The target is YbeY, an rRNA maturation ribonuclease, here from a bacterium of the FCB group. The site spans several strands, a neighbouring helical stretch and the loops around them. The binder is a 75-residue minibinder.

Target sequence: MESDKPPHGSSDPSVEFVLDRPASELKNLELIVQEMIKGAVEFIICDPGIMKVLNSRWRKINRPTDVLTFDLSSDEDRYPAGVVYVDGRMAPPLTEVLERVFHGYLHLCGWTHDTEKDAEEMNARTQALVREAVEITEKEYS

Starting binder: RRRRRMSRALFERYSPEDQAILDEIEELAEKIFEDGDLTFDEDDPDYVELQRLAQEYGLEEMAGAIFFRVLVAKN

Folding the sequences together gives this model.
């Protein structure tokens, strides 16, 4: 019996960063992102460079990318579902990680950058989300 | 055997039949990346079979997500 949202339980956001480095450095990031988003979305922060090699081989995309998304939603979903892979450069600044996370999330929400105007709007929304996350960090974890 | 490789919320969205196919796809991906190599041969029978299963059952995006997750987990 597939869900009509909002069902109780498993339809709530599930944010988990999978990273080959100390999770304590990213714990607050996980909590902040989980507060800000909806949907069954998983974020995987992986080692530097892996994304570019795999993106060119799997997706055949010739452009460098720090974010790779797999949209797993269906027409019946009210919230996004998918996986976002984020290039986890050694010791990246929090804002850079958040930019990649929210960029991938917005793709799952249906945002595009097919035109320059769409790209500008998507970037502006990404930066607004990053700013909000920074504000939450300063108020709740400082 | 799974170490939180796939979110429970994402996996549970699939029927039991599709979940069984996704398990087979994951096993194939584990064979492809057995040595943790970032490269793979597109003619590898395991890769060909993985793609065939994904196409036959309409699971291409999830297969891709699993494929990348296995590679990340092995490196």
């Amino acid at each position: 019996m597939e869900s009509d949202k909002p069902p109780h339980g498993s339809s709530d956001p599930s944010v988990e960063f999978v990273l080959d480095r100390p999770a304590s450095e990213l714990k607050n990031l996980e909590l902040i992102v989980q507060e800000m988003i909806k949907g069954a979305v998983e974020f995987i922060i992986c080692d530097p460079g892996i994304m570019k090699v795999l993106n060119s081989r799997w997706r055949k995309i010739n452009r460098p990318t720090d974010v790779l998304t797999f949209d797993l939603s269906s027409d019946e979903d009210r919230y996004p579902a998918g996986v976002v892979y984020v290039d986890g450069r050694m010791a990246p600044p929090l804002t850079e990680v958040l930019e990649r996370v929210f960029h991938g999330y917005l793709h799952l929400c249906g945002w595009t950058h097919d035109t320059e105007k769409d790209a500008e709007e998507m970037n502006a929304r990404t930066q607004a989300l990053v700013r909000e996350a920074v504000e939450i960090t300063e108020k709740e974890y400082s | 055997r799974r170490r939180r490789r796939m979110s429970r919320a994402l996996f549970e969205r699939y029927s039991p039949e599709d979940q069984a196919i996704l398990d087979e796809i994951e096993e194939l991906a584990e064979k492809i990346f057995e040595d943790g190599d970032l490269t793979f041969d597109e003619d590898d029978p395991d890769y060909v079979e993985l793609q065939r299963l994904a196409q036959e059952y309409g699971l291409e995006e999830m297969a891709g997500a699993i494929f990348f997750r296995v590679l990340v987990a092995k490196n």

The target's strands present Ile44, Phe70, Val83 and Tyr85, with Glu16 and Glu42 nearby. Its helical stretch offers Ile50, Val53, Leu54, Arg57, Trp58 and Arg59, and a loop carries Leu72 and Asp77. Every structure and outcome here is computed, with nothing measured in the lab. Each candidate is compared with the parent, the best design up to that point.

The binder bearing asparagine in place of Leu10 is predicted to engage the target less tightly than the parent does. The leucine, in the first helix, lies against target Ala40, Glu42, Leu72, Ala81 and Gly82, and asparagine keeps only Leu72. A small polar amide seems a poor cover for this mostly nonpolar patch.

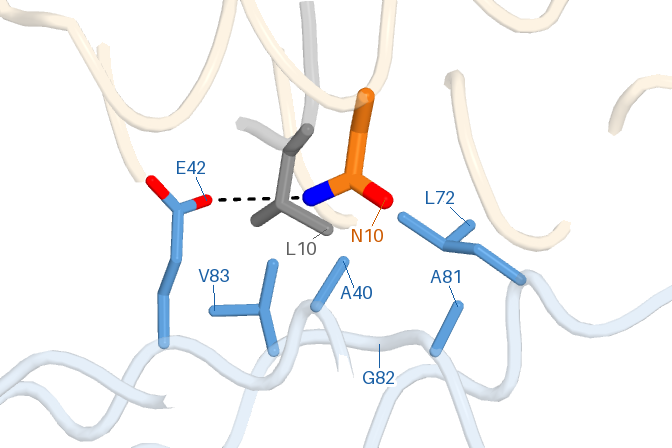
Asparagine in place of binder Leu10 near target Ala40, Leu72 and Gly82, with the old side chain gray, the new one orange and target residues blue. Here and below, any dashes link polar atoms that lie close in one sampled model; the text counts only contacts that most of the models share.

Relative to the parent, the binder with glutamine in place of Arg5 is expected to bind about the same. Neither side chain at this loop position makes lasting contact with the target, which may be why the lost charge goes unnoticed. The parent stays.

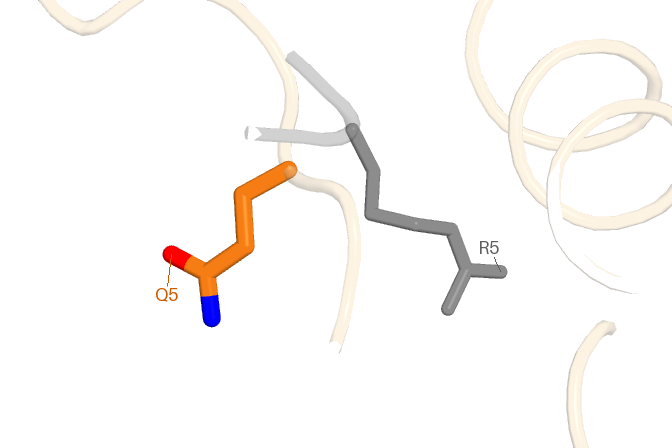
Glutamine in place of binder Arg5, with no target residue close enough to draw.

Introducing leucine in place of Phe67 leaves the predicted affinity about where it was. Both residues rest on target Trp58 from the fourth helix, and leucine also reaches target Leu54. An aromatic ring appears dispensable here, but with no gain the change is not kept.

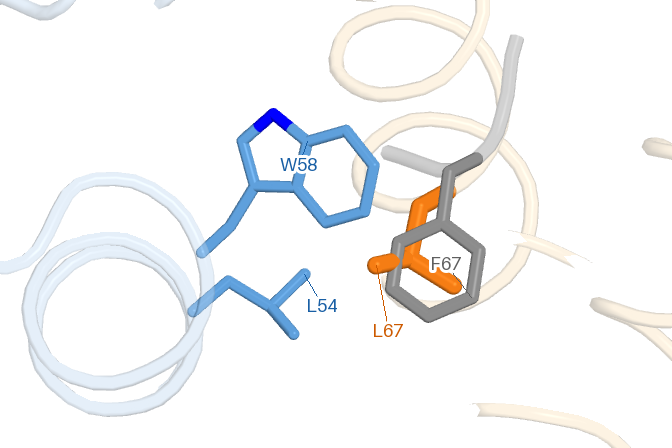
Leucine in place of binder Phe67, beside target Leu54 and Trp58.

With proline in place of Glu42, the binder is expected to hold the target about as tightly as the parent does. This loop glutamate forms a salt bridge with target Lys60, while proline has no steady partner. That bridge apparently contributes little, and the parent is unchanged.

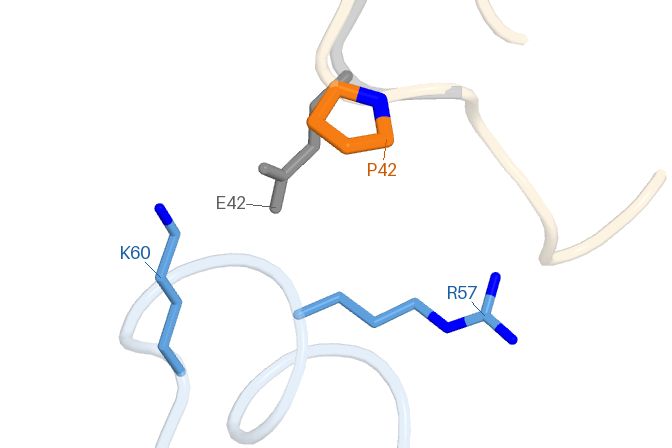
Proline in place of binder Glu42, near target Arg57 and Lys60.

A candidate with arginine in place of Tyr14 and methionine in place of Glu42 is predicted to bind worse than the parent. Loop residue 14 only grazes the target in either form, and methionine trades the bridge to target Lys60 for packing on target Arg57. Binder Leu10 also slips off target Ala81 and Gly82. Since proline gave up the same bridge harmlessly, its loss is an unlikely explanation, but neither change can be singled out.

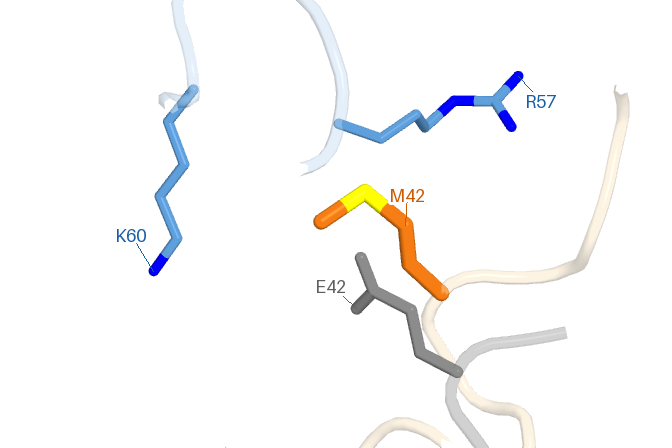
Methionine in place of binder Glu42, near target Arg57 and Lys60.

Introducing phenylalanine in place of Met62 and glutamine in place of Asn75 raises the predicted affinity. In the fourth helix, phenylalanine takes over methionine's contact with target Leu72. At the chain's end, the longer glutamine settles on target Ile50, which asparagine hardly reached. Either could improve the packing, and both carry forward in the new parent.

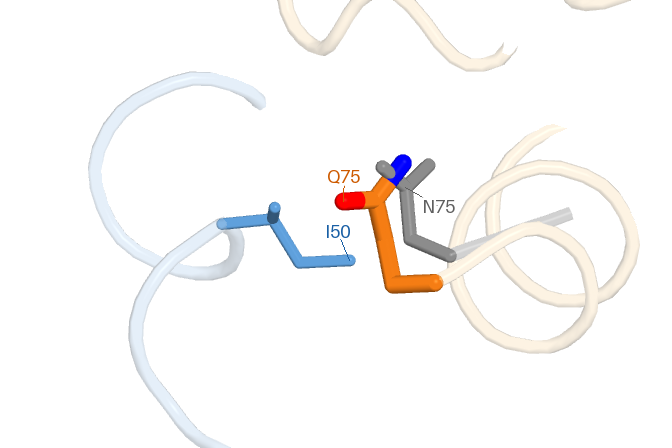
Glutamine in place of binder Asn75, next to target Ile50.

The binder bearing leucine in place of Glu61 is modelled as engaging the target less tightly than the parent. From the fourth helix, the glutamate forms a salt bridge with target Arg59, hydrogen bonds to the backbone of target Asp71 and lies against target Phe70 and Leu72. Leucine can make neither polar interaction and merely brushes the surface, which likely explains the loss.

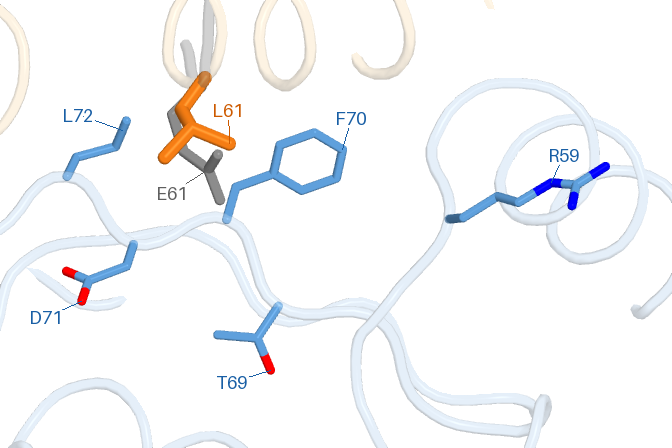
Leucine in place of binder Glu61, among target Arg59, Phe70, Asp71 and Leu72.

Relative to the parent, a candidate with asparagine in place of Arg13 and tyrosine in place of Phe68 is predicted to bind far worse. The arginine, in the first helix, pairs with target Asp77, hydrogen bonds to the backbone of target Leu72 and packs against target Ala81. Asparagine loses all of this. In the fourth helix, tyrosine keeps most of the ring's hydrophobic neighbours and adds hydrogen bonds to the backbone of target Leu54 and Asn55. The lost arginine contacts are a plausible cause, though fitting a hydroxyl into the interface may also carry a cost.

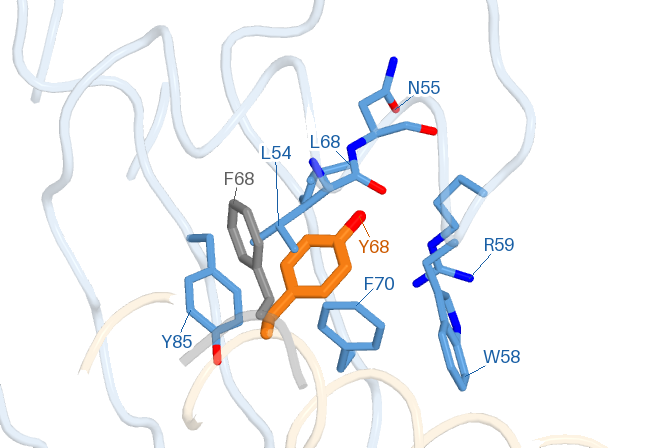
Tyrosine in place of binder Phe68, among target Leu54, Asn55, Trp58, Phe70 and Tyr85.

Introducing asparagine in place of Met6 and leucine in place of Ala65 sharply lowers the predicted affinity. In the parent, the loop methionine touches target Val83, while the alanine in the fourth helix sits against target Phe70 and Val83 and makes a backbone hydrogen bond with target Tyr85. The candidate cannot be placed reliably on the target, so its contacts are unknown. Crowding at position 65 and lost hydrophobic contact at position 6 are both possible.

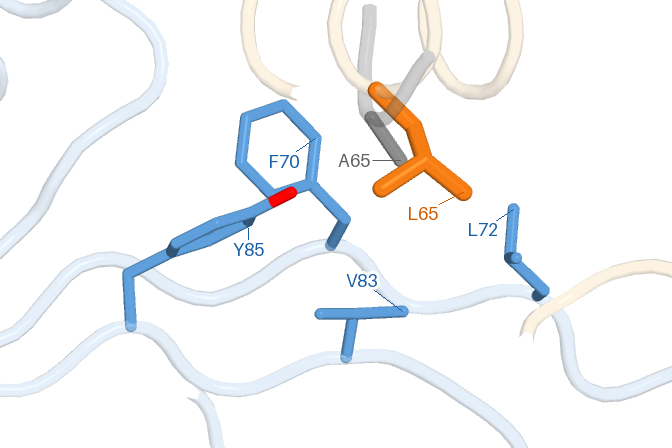
Leucine in place of binder Ala65, with target Phe70, Leu72, Val83 and Tyr85.

The binder bearing tryptophan in place of Phe40 is predicted to engage the target as tightly as the parent does. This loop residue keeps its backbone hydrogen bond with target Arg57, and the larger ring adds packing on target Val53 and Arg57. The extra contact brings no evident benefit, so phenylalanine stays.

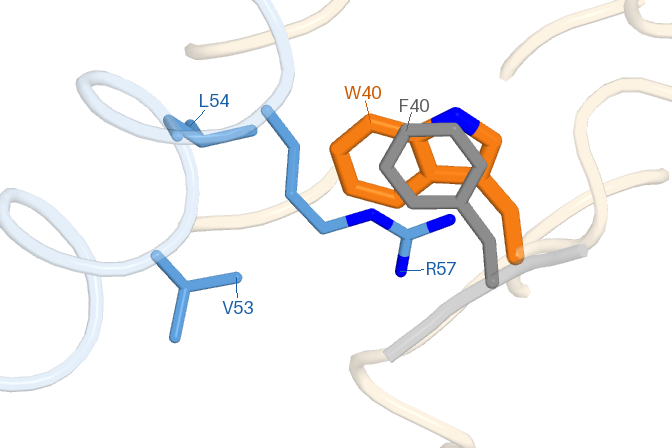
Tryptophan in place of binder Phe40, beside target Val53, Leu54 and Arg57.

Against the parent, the binder with tyrosine in place of both Leu10 and Glu61 is expected to bind far worse. No dependable bound arrangement emerges. The changes remove the leucine that covers target Ala40 and Leu72 and the glutamate that pairs with target Arg59. Both positions have already proved sensitive, and a bulky ring may fit poorly at either.

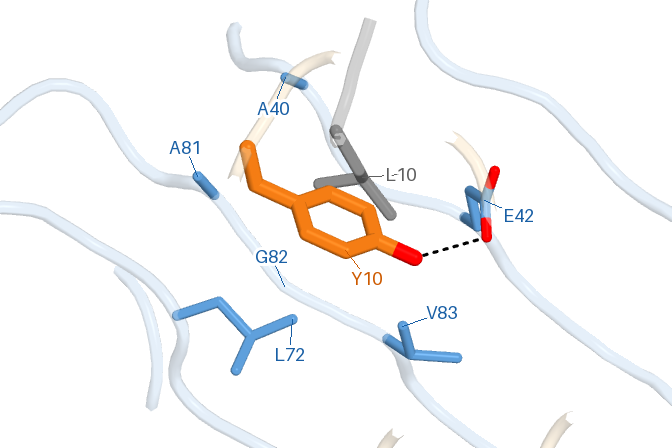
Tyrosine in place of binder Leu10, with target Ala40, Glu42, Leu72 and Val83.

Putting lysine in place of Leu38 and aspartate in place of Glu61 lowers the computed affinity. The loop leucine touches target Ile50, whereas lysine finds no regular partner. Aspartate retains the negative charge but loses the links to target Arg59 and Asp71, presumably because it is one carbon shorter. Reach may matter as well as charge, although the lysine could share the blame.

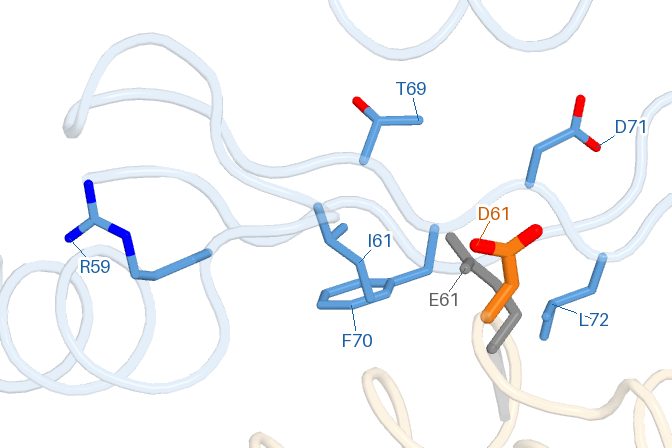
Aspartate in place of binder Glu61, near target Arg59, Phe70, Asp71 and Leu72.

The binder bearing glycine in place of Phe68 is predicted to engage the target more tightly than the parent, and becomes the new parent. The ring packs against target Met51, Leu54, Leu68, Phe70 and Tyr85, while glycine makes only glancing contact. Binder Leu71 gains target Val53, but several contacts elsewhere disappear. The contacts do not readily explain the gain, especially as glycine tends to destabilize helices. Perhaps removing the ring lets the fourth helix seat more comfortably.

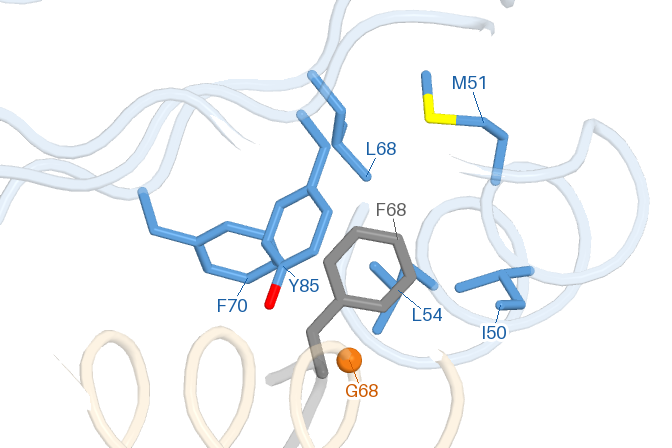
Glycine in place of binder Phe68, facing target Ile50, Leu54, Phe70 and Tyr85.

Relative to this parent, the candidate with histidine in place of Arg13 is predicted to bind worse. Histidine rests on target Ser74 and gives up the contacts with target Asp77, Ala81 and the Leu72 backbone. As with asparagine, a shorter and largely uncharged side chain seems unable to do arginine's job.

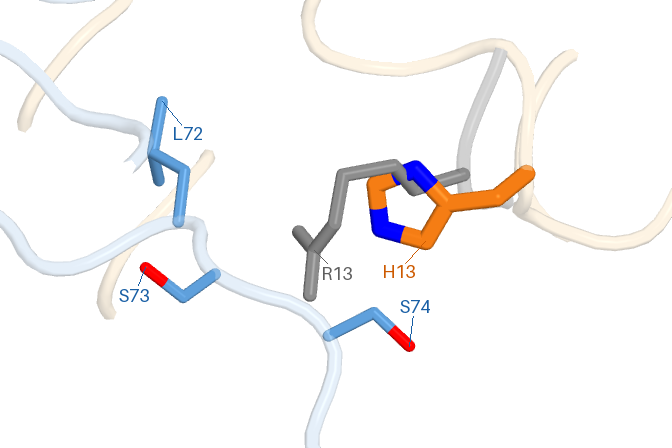
Histidine in place of binder Arg13, with the old binder laid onto the new pose, near target Leu72, Ser73 and Ser74.

Introducing leucine in place of Met6 raises the predicted affinity, and the change is carried forward. Both side chains pack against target Val83, and binder Arg69 loses a salt bridge with target Glu42, so the contacts offer no clear reason. The less flexible leucine may simply fit this hydrophobic spot better.

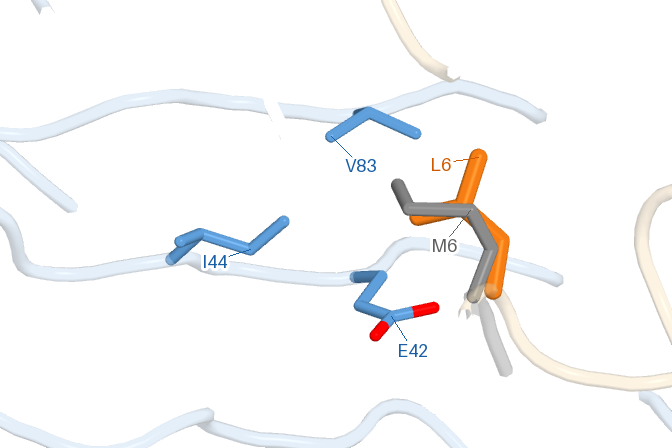
Leucine in place of binder Met6, beside target Glu42, Ile44 and Val83.

With glutamate in place of Tyr47 and isoleucine in place of Phe67, the binder is expected to hold the target less tightly than the parent does. In the third helix, glutamate replaces a marginal contact with a salt bridge to target Arg57, but binder Glu42 loses its own bridge to that arginine. Isoleucine touches target Leu54 and Trp58, as the tolerated leucine did, while binder Leu6 leaves target Val83. The new bridge may only displace an old one, and the cost cannot be assigned to either change.

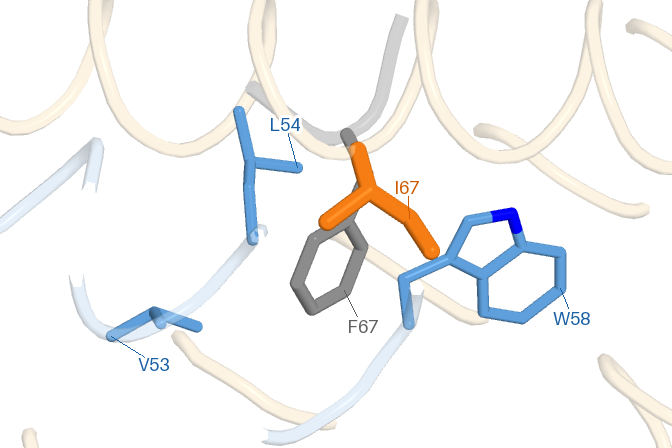
Isoleucine in place of binder Phe67, beside target Val53, Leu54 and Trp58.

Compared with the parent, the binder with arginine in place of Ala65 is predicted to bind far worse. The arginine gains a salt bridge with target Glu42 and keeps target Val83 and Tyr85, but loses target Phe70. Binder Leu6 shifts off target Val83, and binder Ser7 loses its backbone hydrogen bond with target Glu42. Together with the earlier leucine candidate, this suggests there is room only for a small side chain.

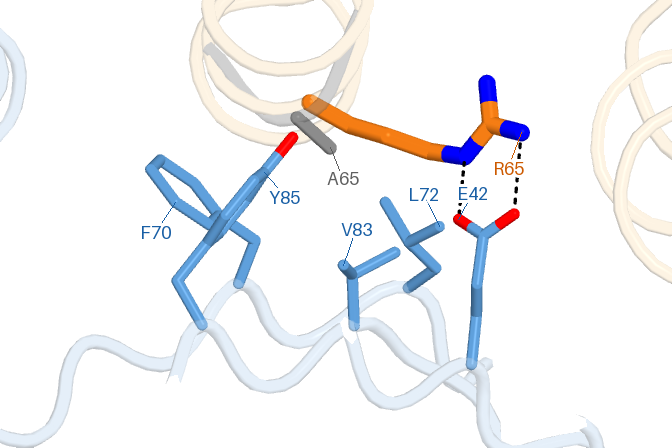
Arginine in place of binder Ala65, among target Glu42, Phe70, Val83 and Tyr85.

Introducing leucine in place of Phe40 lowers the predicted affinity. Both pack against target Arg57, so the contacts alone do not account for it. Because tryptophan was tolerated, a flat aromatic face may suit the arginine better than an aliphatic group does.

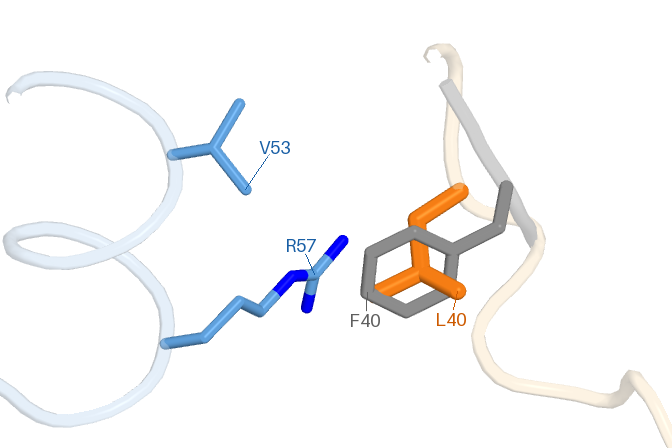
Leucine in place of binder Phe40, beside target Val53 and Arg57.

The binder bearing glutamine in place of Arg69 is modelled as engaging the target less tightly than the parent. This fourth-helix position keeps its backbone hydrogen bond with target Tyr85, but loses the salt bridge to target Glu16 and the packing on target Ile44. Arginine's charge and long aliphatic stem probably both help.

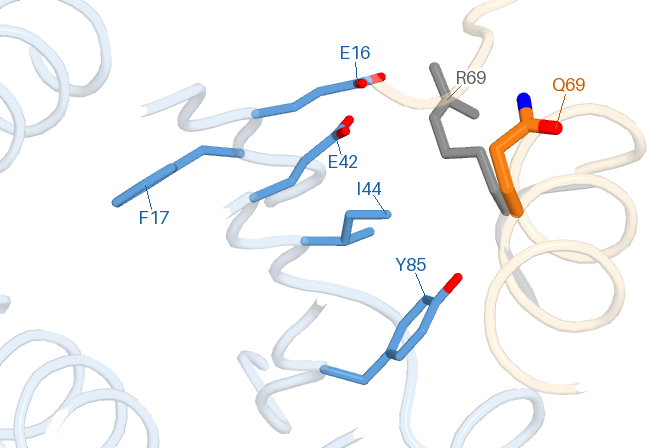
Glutamine in place of binder Arg69, near target Glu16, Glu42, Ile44 and Tyr85.

The best design overall has leucine in place of Met6, phenylalanine in place of Met62, glycine in place of Phe68 and glutamine in place of Asn75. It is predicted to bind far better than the starting binder, with a confidently modelled interface.

Final binder: RRRRRLSRALFERYSPEDQAILDEIEELAEKIFEDGDLTFDEDDPDYVELQRLAQEYGLEEFAGAIFGRVLVAKQ

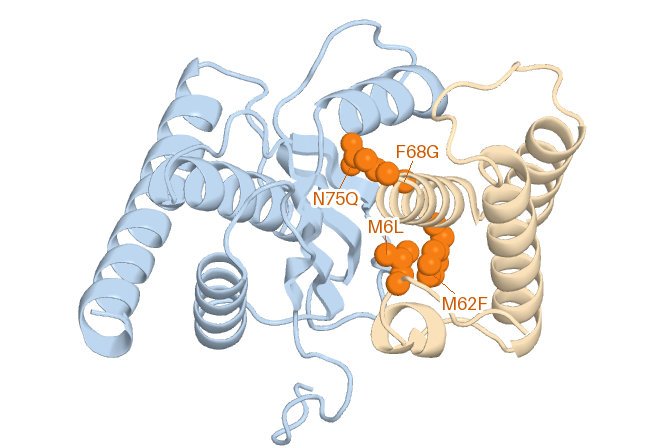
The whole final complex, with the target pale blue, the binder pale orange and the side chains that differ from the start as orange spheres.

The predictions favor a binder whose fourth helix lies close against target Phe70, Val83 and Tyr85, with alanine at binder position 65 and glycine at 68. Around that helix they favor hydrophobic cover from the binder: Leu6 on target Val83, Leu10 on target Ala40 and Leu72, phenylalanine or leucine at 67 on target Trp58, and an aromatic residue at 40 against target Arg57. Binder Phe62 and Gln75 are supported only as a pair.

The predictions also favor long charged side chains at binder Arg13, Glu61 and Arg69, reaching target Asp77, Arg59 and Glu16 respectively. Binder positions 5 and 42 appear more forgiving. The changes to avoid are bulk at 65, a small polar residue at 10, and shortening or neutralizing those charged anchors. An added salt bridge or extra packing is not enough to improve predicted binding here, particularly when it disturbs neighbouring contacts.